The target is a bacterial nucleotidyltransferase family protein.

Target sequence: MNATPLLSSLLAALAEARLEAVLIGNAAAALHGAPVTTIDFDFMFRDTPTNLRKLKAVAQALRSVVLRPYYPMSKLYRMVNDDTGLQADFMPVIHGVRSFEGLKRRATTAVVGGRSVLVATLEDIIKSKKAAGRERDQSRDPDPGTDATGNPHALTRRVADPWRHGRV

Starting binder sequence: SDLDALLARESGAVRRQFKAVVERLALEVRRSPDDPNEWFVRLPGSDEWGPVEFDPDDPDGPIIVELYLP

Here is the predicted structure of the unmutated complex.
């Protein structure tokens, strides 16, 4: 699937709604020339009532459904359209990133399909990946606590890694 | 079914995407017995129902669903 038209359409919708967000994760790494392949987009944003209204407007413009797939454990909003293949995650909290303001201040501007996007620095991307990996490793329970309850995620104490999400 | 009732006005693209997501994730869908416009979804194996936020009079309006982990 070609990700550039999807990202360009997403950026157009973000600009129209005036939803401020910073691209991070594998898509941001790819824009810096990292040898990664991704069809998913990850953004940090401020979780405010105003921005939630803007996020809904973006979803409507892109004919997409918004999921909260790990609620209430995660504050993530996942925008999906199965016909176009769009999956874009909007996160108010990212491990390894102290604040949206800091991430935005360090971010650079890239142009994708004639649209501007704020892109996290490679340093911030690496920090977030390392923090997410450390948290998953530390939360892994070496005791085989998986039982017949059918809830292995709670028993393993894993933290969701937004940079390694498969499509759901 | 409850999903078919929700999609009776399925001319909207967002509602068709909701149906596709329900099918892909095998979501359980139910309607409130007290309010025909109040809908809930649940992941397979979850004990908790999440609300479906939508405007029943706007077939193109946004849909947000909360999915509780099993």
């Amino acid at each position: 699937m070609n990700a550039t038209p999807l990202l360009s359409s997403l950026l157009a919708a973000l600009a129209e709604a005036r939803l401020e967000a910073v691209l991070i994760g594998n898509a941001a790494a790819a824009l810096h020339g990292a040898p990664v392949t991704t069809i998913d987009f990850d953004f940090m944003f401020r979780d405010t009532p105003t921005n939630l209204r803007k996020l809904k407007a973006v979803a409507q413009a892109l004919r997409s459904v918004v999921l909260r797939p790990y609620y209430p454990m995660s504050k993530l909003y996942r925008m999906v359209n199965d016909d176009t293949g769009l999956q874009a995650d909007f996160m108010p909290v990212i491990h390894g990133v102290r604040s949206f303001e800091g991430l935005k201040r360090r971010a650079t501007t890239a142009v994708v399909g004639g649209r501007s996007v704020l892109v996290a620095t490679l340093e911030d991307i690496i920090k977030s990946k390392k923090a997410a990996g450390r948290e998953r490793d530390q939360s892994r329970d070496p005791d085989p606590g998986t039982d017949a309850t059918g809830n292995p995620h709670a028993l393993t104490r894993r933290v969701a890694d937004p940079w390694r999400h498969g499509r759901v | 079914s409850d999903l078919d009732a929700l999609l009776a006005r399925e001319s909207g693209a967002v509602r068709r995407q909701f149906k596709a997501v329900v099918e892909r994730l095998a979501l359980e869908v139910r309607r409130s017995p007290d309010d025909p416009n109040e809908w809930f979804v649940r992941l397979p194996g979850s004990d908790e129902w999440g609300p479906v936020e939508f405007d029943p009079d706007d077939p193109d309006g946004p849909i947000i669903v909360e999915l509780y982990l099993p």

Every structure and binding outcome described here is a computational prediction rather than a measurement.

## Trial 1

Problem: Does Val14→Gln, in the binder's second helix, push predicted affinity up or down?

Solution: Down, sharply. Val14 rests against the target's Arg63, whereas with glutamine no reliable bound arrangement emerges. A longer, polar side chain may fit poorly here. The starting design remains the current lead.

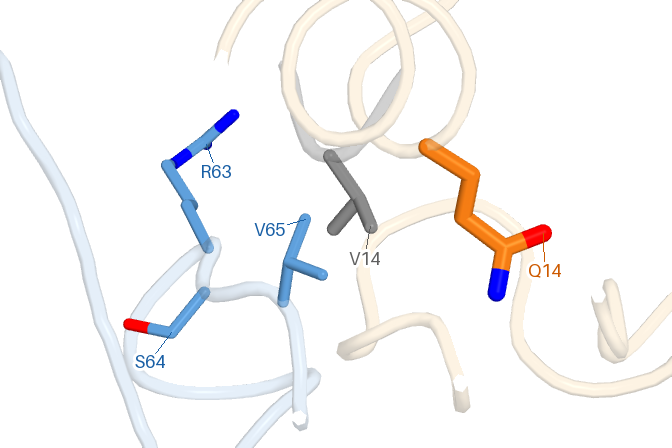
Val14→Gln near target Arg63, Ser64 and Val65, with the old side chain gray, the new one orange and target residues blue. The close-ups each come from a single predicted structure, whose polar contacts are dashed; a bond that most other predictions lack is treated as absent in the text.

## Trial 2

Problem: Tell me if Pro62→Leu with Ile63→Leu compromises predicted binding.

Solution: Yes, severely, and both are dropped. The binder's loop residue Pro62 lies against target Lys56 and Gln60, while Ile63, in its fourth strand, makes backbone hydrogen bonding with target Val66. The variant cannot be placed with confidence. Losing proline's rigidity or isoleucine's strand preference could disturb this pairing, but their effects cannot be separated.

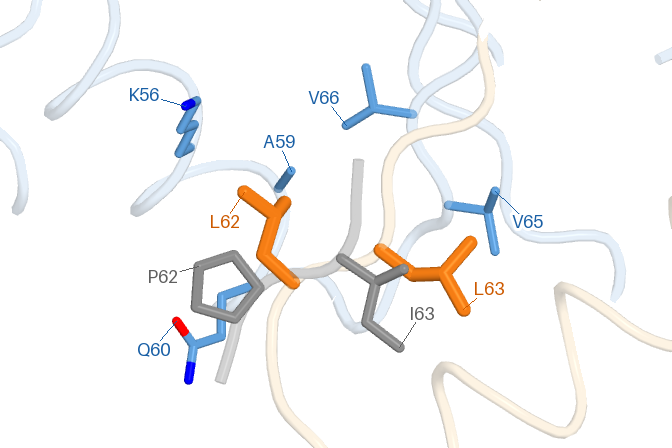
Pro62→Leu and Ile63→Leu near target Lys56, Gln60 and Val66.

## Trial 3

Problem: What does Val14→Ser do to the binder's predicted affinity?

Solution: Lowers it, so valine stays. Serine trades the contact with target Arg63 for a hydrogen bond to the backbone of target Ser64. Binder Gln17 and Phe18 now touch target Val65, but binder Arg16 comes close to the similarly charged Arg63. With both polar replacements faring worse, position 14 seems to prefer nonpolar contact.

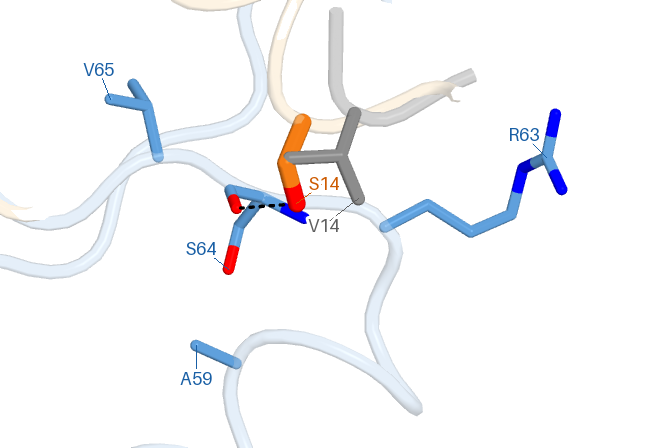
Val14→Ser near target Arg63, Ser64 and Val65.

## Trial 4

Problem: Could you tell me whether Arg24→Phe, in the binder's second helix, improves predicted affinity?

Solution: No, it drops steeply, and Arg24 is kept. Arginine forms a salt bridge with Asp82 in a target loop. Phenylalanine has no charge to offer that carboxylate and finds no lasting partner, which probably explains the loss.

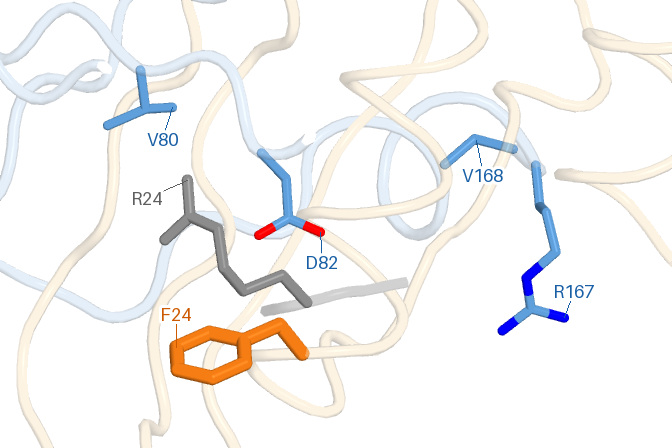
Arg24→Phe near target Val80 and Asp82.

## Trial 5

Problem: In your opinion, do Glu38→Arg and Glu66→Asp together move the binder's modelled affinity up or down?

Solution: Up, and this variant becomes the current lead. Loop position 38 has no stable target contact with either residue. On the binder's fourth strand, Glu66 lies against target Arg68 and Tyr71, while Asp66 keeps the tyrosine contact and forms a salt bridge with Arg68. That bridge is a plausible cause, though this trial alone cannot apportion the credit.

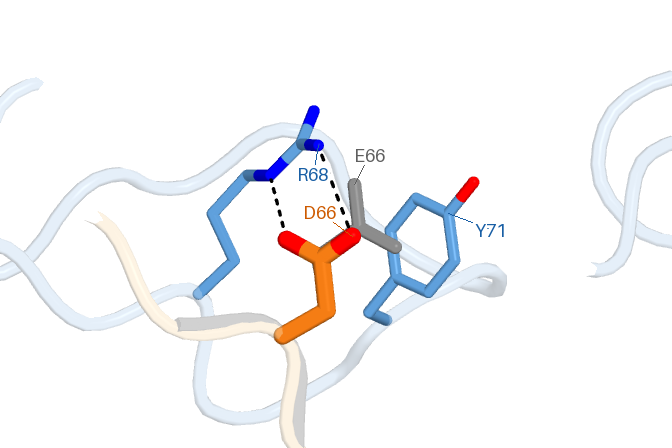
Glu66→Asp with target Arg68 and Tyr71.

## Trial 6

Problem: Is predicted binding compromised by Asp66→Glu in the current lead?

Solution: Yes, so Asp66 stays. Glutamate still touches target Arg68 and Tyr71, but the salt bridge disappears. Because binder Arg38 is retained, this comparison isolates the benefit of aspartate. The charge is identical, so the shorter side chain presumably positions its carboxylate better.

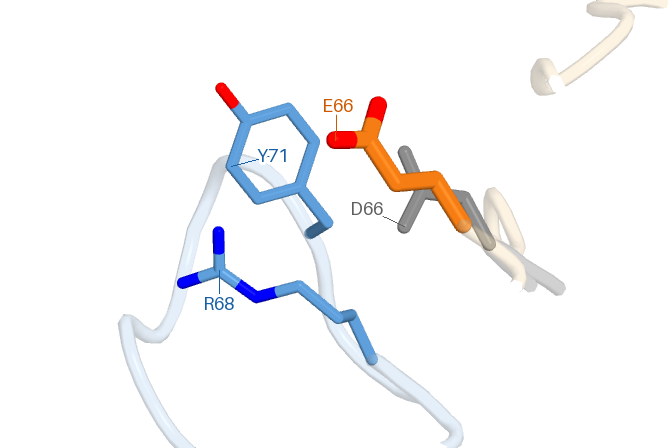
Asp66→Glu with target Arg68 and Tyr71.

## Trial 7

Problem: What do Leu25→Val and Leu67→Phe do to the binder's expected affinity?

Solution: Lower it greatly, and neither is kept. The binder's helical Leu25 only grazes target Leu67, and valine loses that touch. On the fourth strand, Phe67 preserves leucine's contacts with target Leu67 and Pro69 but loses the backbone hydrogen bonds to Arg68 and Tyr71. Binder Arg24 also sits less snugly against target Asp82. Weakened strand pairing may be the cause, and either change could be responsible.

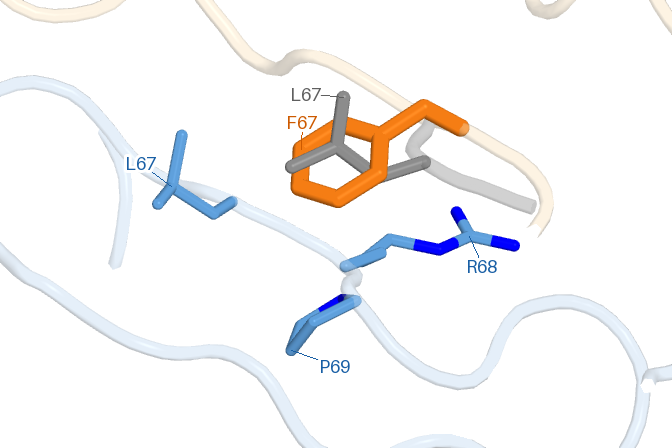
Leu67→Phe with target Leu67, Arg68 and Pro69.

## Trial 8

Problem: I'd be obliged if you could say whether Arg31→Asn improves the binder's predicted affinity.

Solution: No, it is steady, and the current lead stands. Neither residue at this position in the binder's first strand engages the target consistently, so removing the charge apparently costs little.

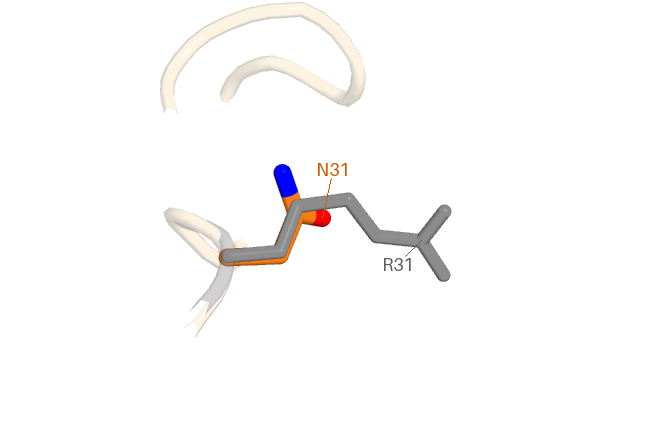
Arg31→Asn, with no target residue close enough to draw.

## Trial 9

Problem: Does Leu67→Tyr push the binder's computed affinity up or down?

Solution: Neither direction, it seems, and Leu67 is retained. Tyrosine keeps the backbone hydrogen bonds to target Arg68 and Tyr71, adds backbone bonding to Tyr70 and still touches Pro69, though no longer target Leu67. Binder Asp66 also settles against Arg68. An aromatic ring can evidently fit here, so bulk alone is unlikely to explain trial 7.

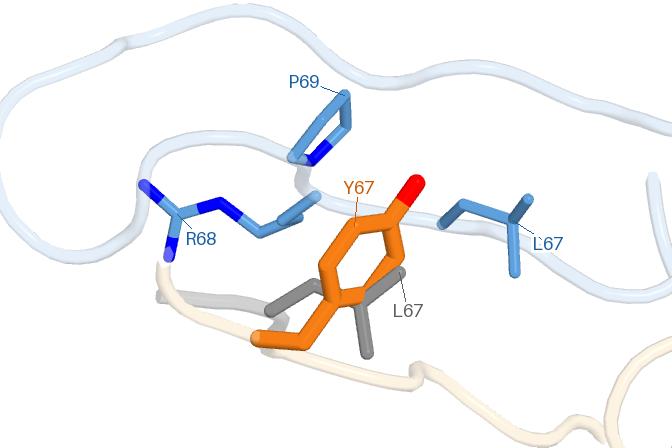
Leu67→Tyr with target Leu67, Arg68 and Pro69.

## Trial 10

Problem: Tell me if Arg24→Tyr with Arg30→Tyr compromises modelled binding.

Solution: Yes, heavily, and both are discarded. Tyr24 loses the salt bridge and all steady contact with the target. Binder Val21 leaves target Leu67, although binder Gln17 gains contact with target Asp82. Position 30, in the first strand, has no regular partner before or after, making the lost bridge the likelier cause.

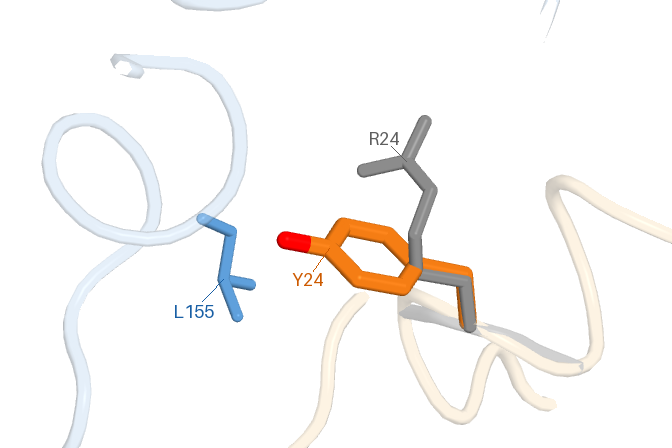
Arg24→Tyr near target Leu155.

## Trial 11

Problem: What do Arg24→Gln and Arg30→Met do to the binder's predicted affinity?

Solution: Lower it substantially, so the current lead is unchanged. Gln24 hydrogen-bonds to target Asp82, Met30 makes no lasting contact, and the binder shifts on the target. A neutral hydrogen bond appears to be a poor substitute for the charged pair, although Met30 may contribute to the loss.

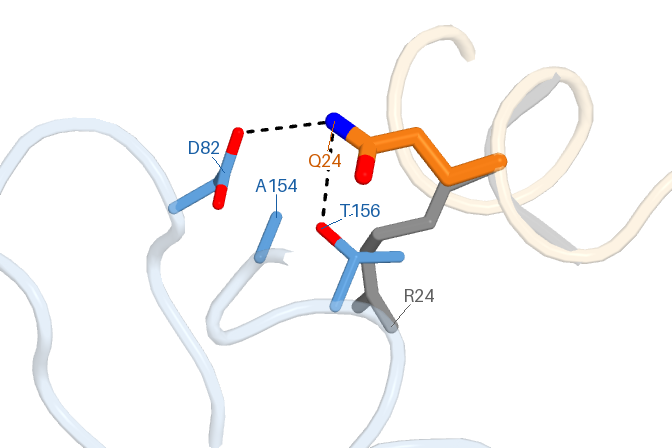
Arg24→Gln near target Asp82, Ala154 and Thr156.

## Trial 12

Problem: Could you tell me whether Arg38→Asn with Phe40→Arg improves the binder's expected affinity?

Solution: No, it holds level, and neither is adopted. Position 38 in a loop and position 40 in the second strand lack persistent target contacts in both designs. This fits the idea that Asp66, rather than Arg38, supplies the gain in trial 5.

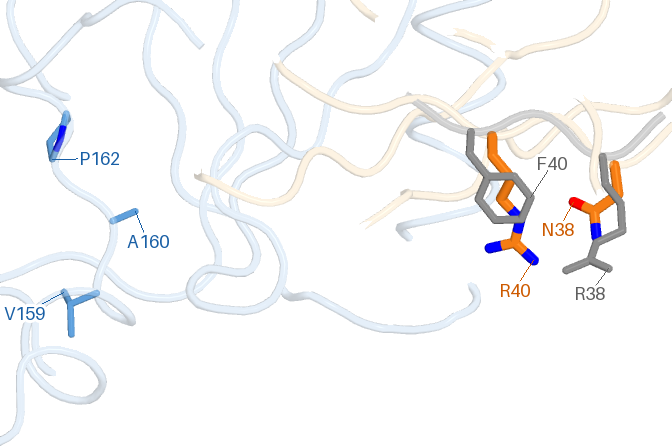
Arg38→Asn and Phe40→Arg near target Val159, Ala160 and Pro162.

## Trial 13

Problem: I'd welcome your view on whether Arg24→Ile with Asp58→Pro moves the binder's predicted affinity up or down.

Solution: Down, by a wide margin, and both are set aside. Isoleucine gives up the bridge to target Asp82, proline removes the binder loop's faint touch on target Gln60, and the binder changes position. Proline may play a part, but every variant lacking Arg24 fares much worse, which points to the missing salt bridge.

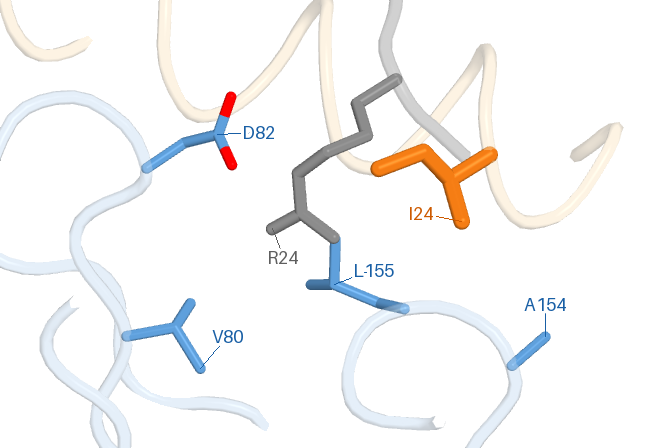
Arg24→Ile near target Val80, Asp82 and Leu155.

## Trial 14

Problem: Does Pro33→Ala compromise predicted binding?

Solution: No, it is intact, though the current lead keeps Pro33. Neither residue in this binder loop holds a contact with the target, and proline's stiffness seems dispensable here.

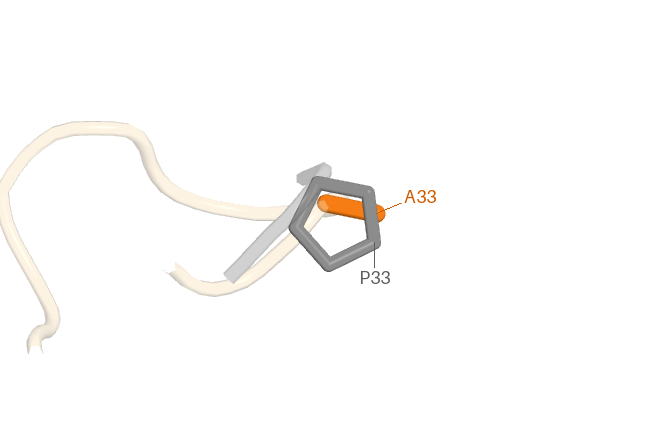
Pro33→Ala, with no target residue close enough to draw.

## Trial 15

Problem: What does Ala13→Phe, in the binder's second helix, do to modelled affinity?

Solution: Lowers it, so alanine stays. Both residues lie against target Arg63, and the contacts offer no clear explanation. Aromatic rings can stack with arginine, but this one may be too bulky for the spot.

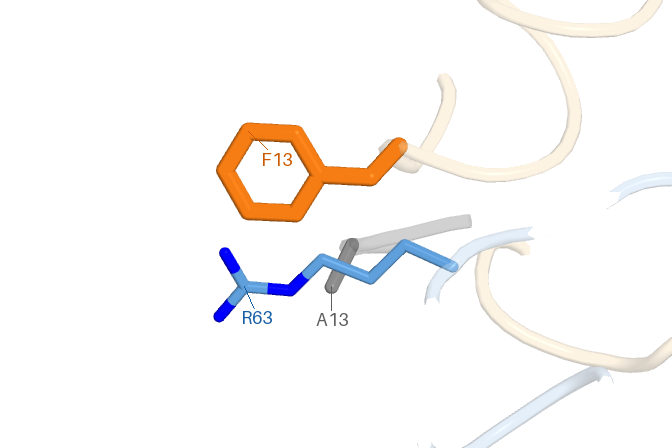
Ala13→Phe with target Arg63.

## Trial 16

Problem: Please tell me whether Leu69→Pro, near the binder's C-terminus, improves predicted affinity.

Solution: Yes, it improves, and this variant becomes the current lead. Leucine and proline both sit against target Tyr70, so no new contact accounts for the gain. Proline may stiffen the tail in a suitable shape, and its ring often pairs well with aromatic side chains.

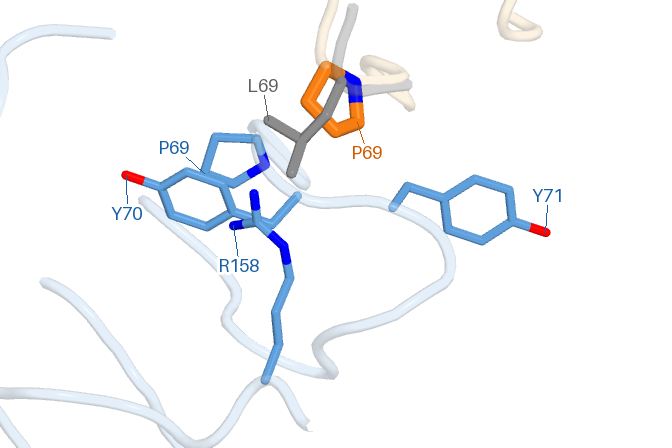
Leu69→Pro near target Pro69, Tyr70 and Tyr71.

## Trial 17

Problem: Does Ile63→Ala push the binder's expected affinity up or down?

Solution: Down, so isoleucine stays. Backbone hydrogen bonding to target Val66 survives, and binder Asp58 even gains a hydrogen bond to target Gln60. The contacts therefore do not explain the drop. Isoleucine's branched side chain may support the binder's own strand better than alanine does.

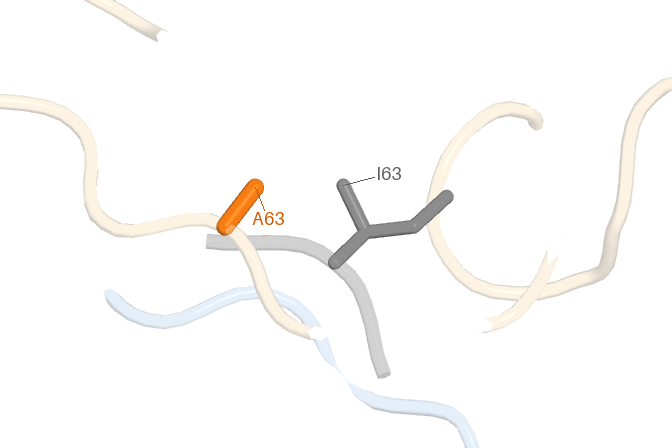
Ile63→Ala, with no target residue close enough to draw.

## What the target wants

The best design comes from trial 16. It carries Glu38→Arg, Glu66→Asp and Leu69→Pro, and is predicted to bind far better than the starting design.

Final binder sequence: SDLDALLARESGAVRRQFKAVVERLALEVRRSPDDPNRWFVRLPGSDEWGPVEFDPDDPDGPIIVDLYPP

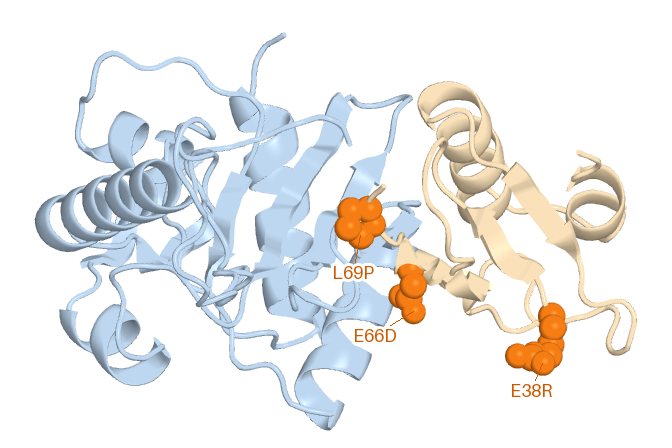
The final complex, with the target pale blue, the binder pale orange and side chains that differ from the start as orange spheres.

The predictions favor a binder strand, residues 63 to 67, whose backbone pairs with target Val66, Arg68 and Tyr71. Along it they prefer isoleucine at 63, aspartate at 66 to bridge to target Arg68, and leucine or tyrosine at 67. Proline is favored at 69, against target Tyr70, and Pro62 is best retained, though it is never changed alone.

On the binder's second helix, the models favor arginine at 24 for target Asp82, with small, nonpolar Ala13 and Val14 against target Arg63. Other binder contacts go untested, including Gln17 with target Asn81, Asp82 and Asp83, Val21 with target Leu67, and Glu53 with target Lys56.

The changes tried at binder positions 31, 33, 38 and 40 appear to matter little. The predictions argue against an uncharged residue at 24, a polar one at 14, a bulky ring at 13, alanine at 63, glutamate at 66, and anything that loosens the strand pairing.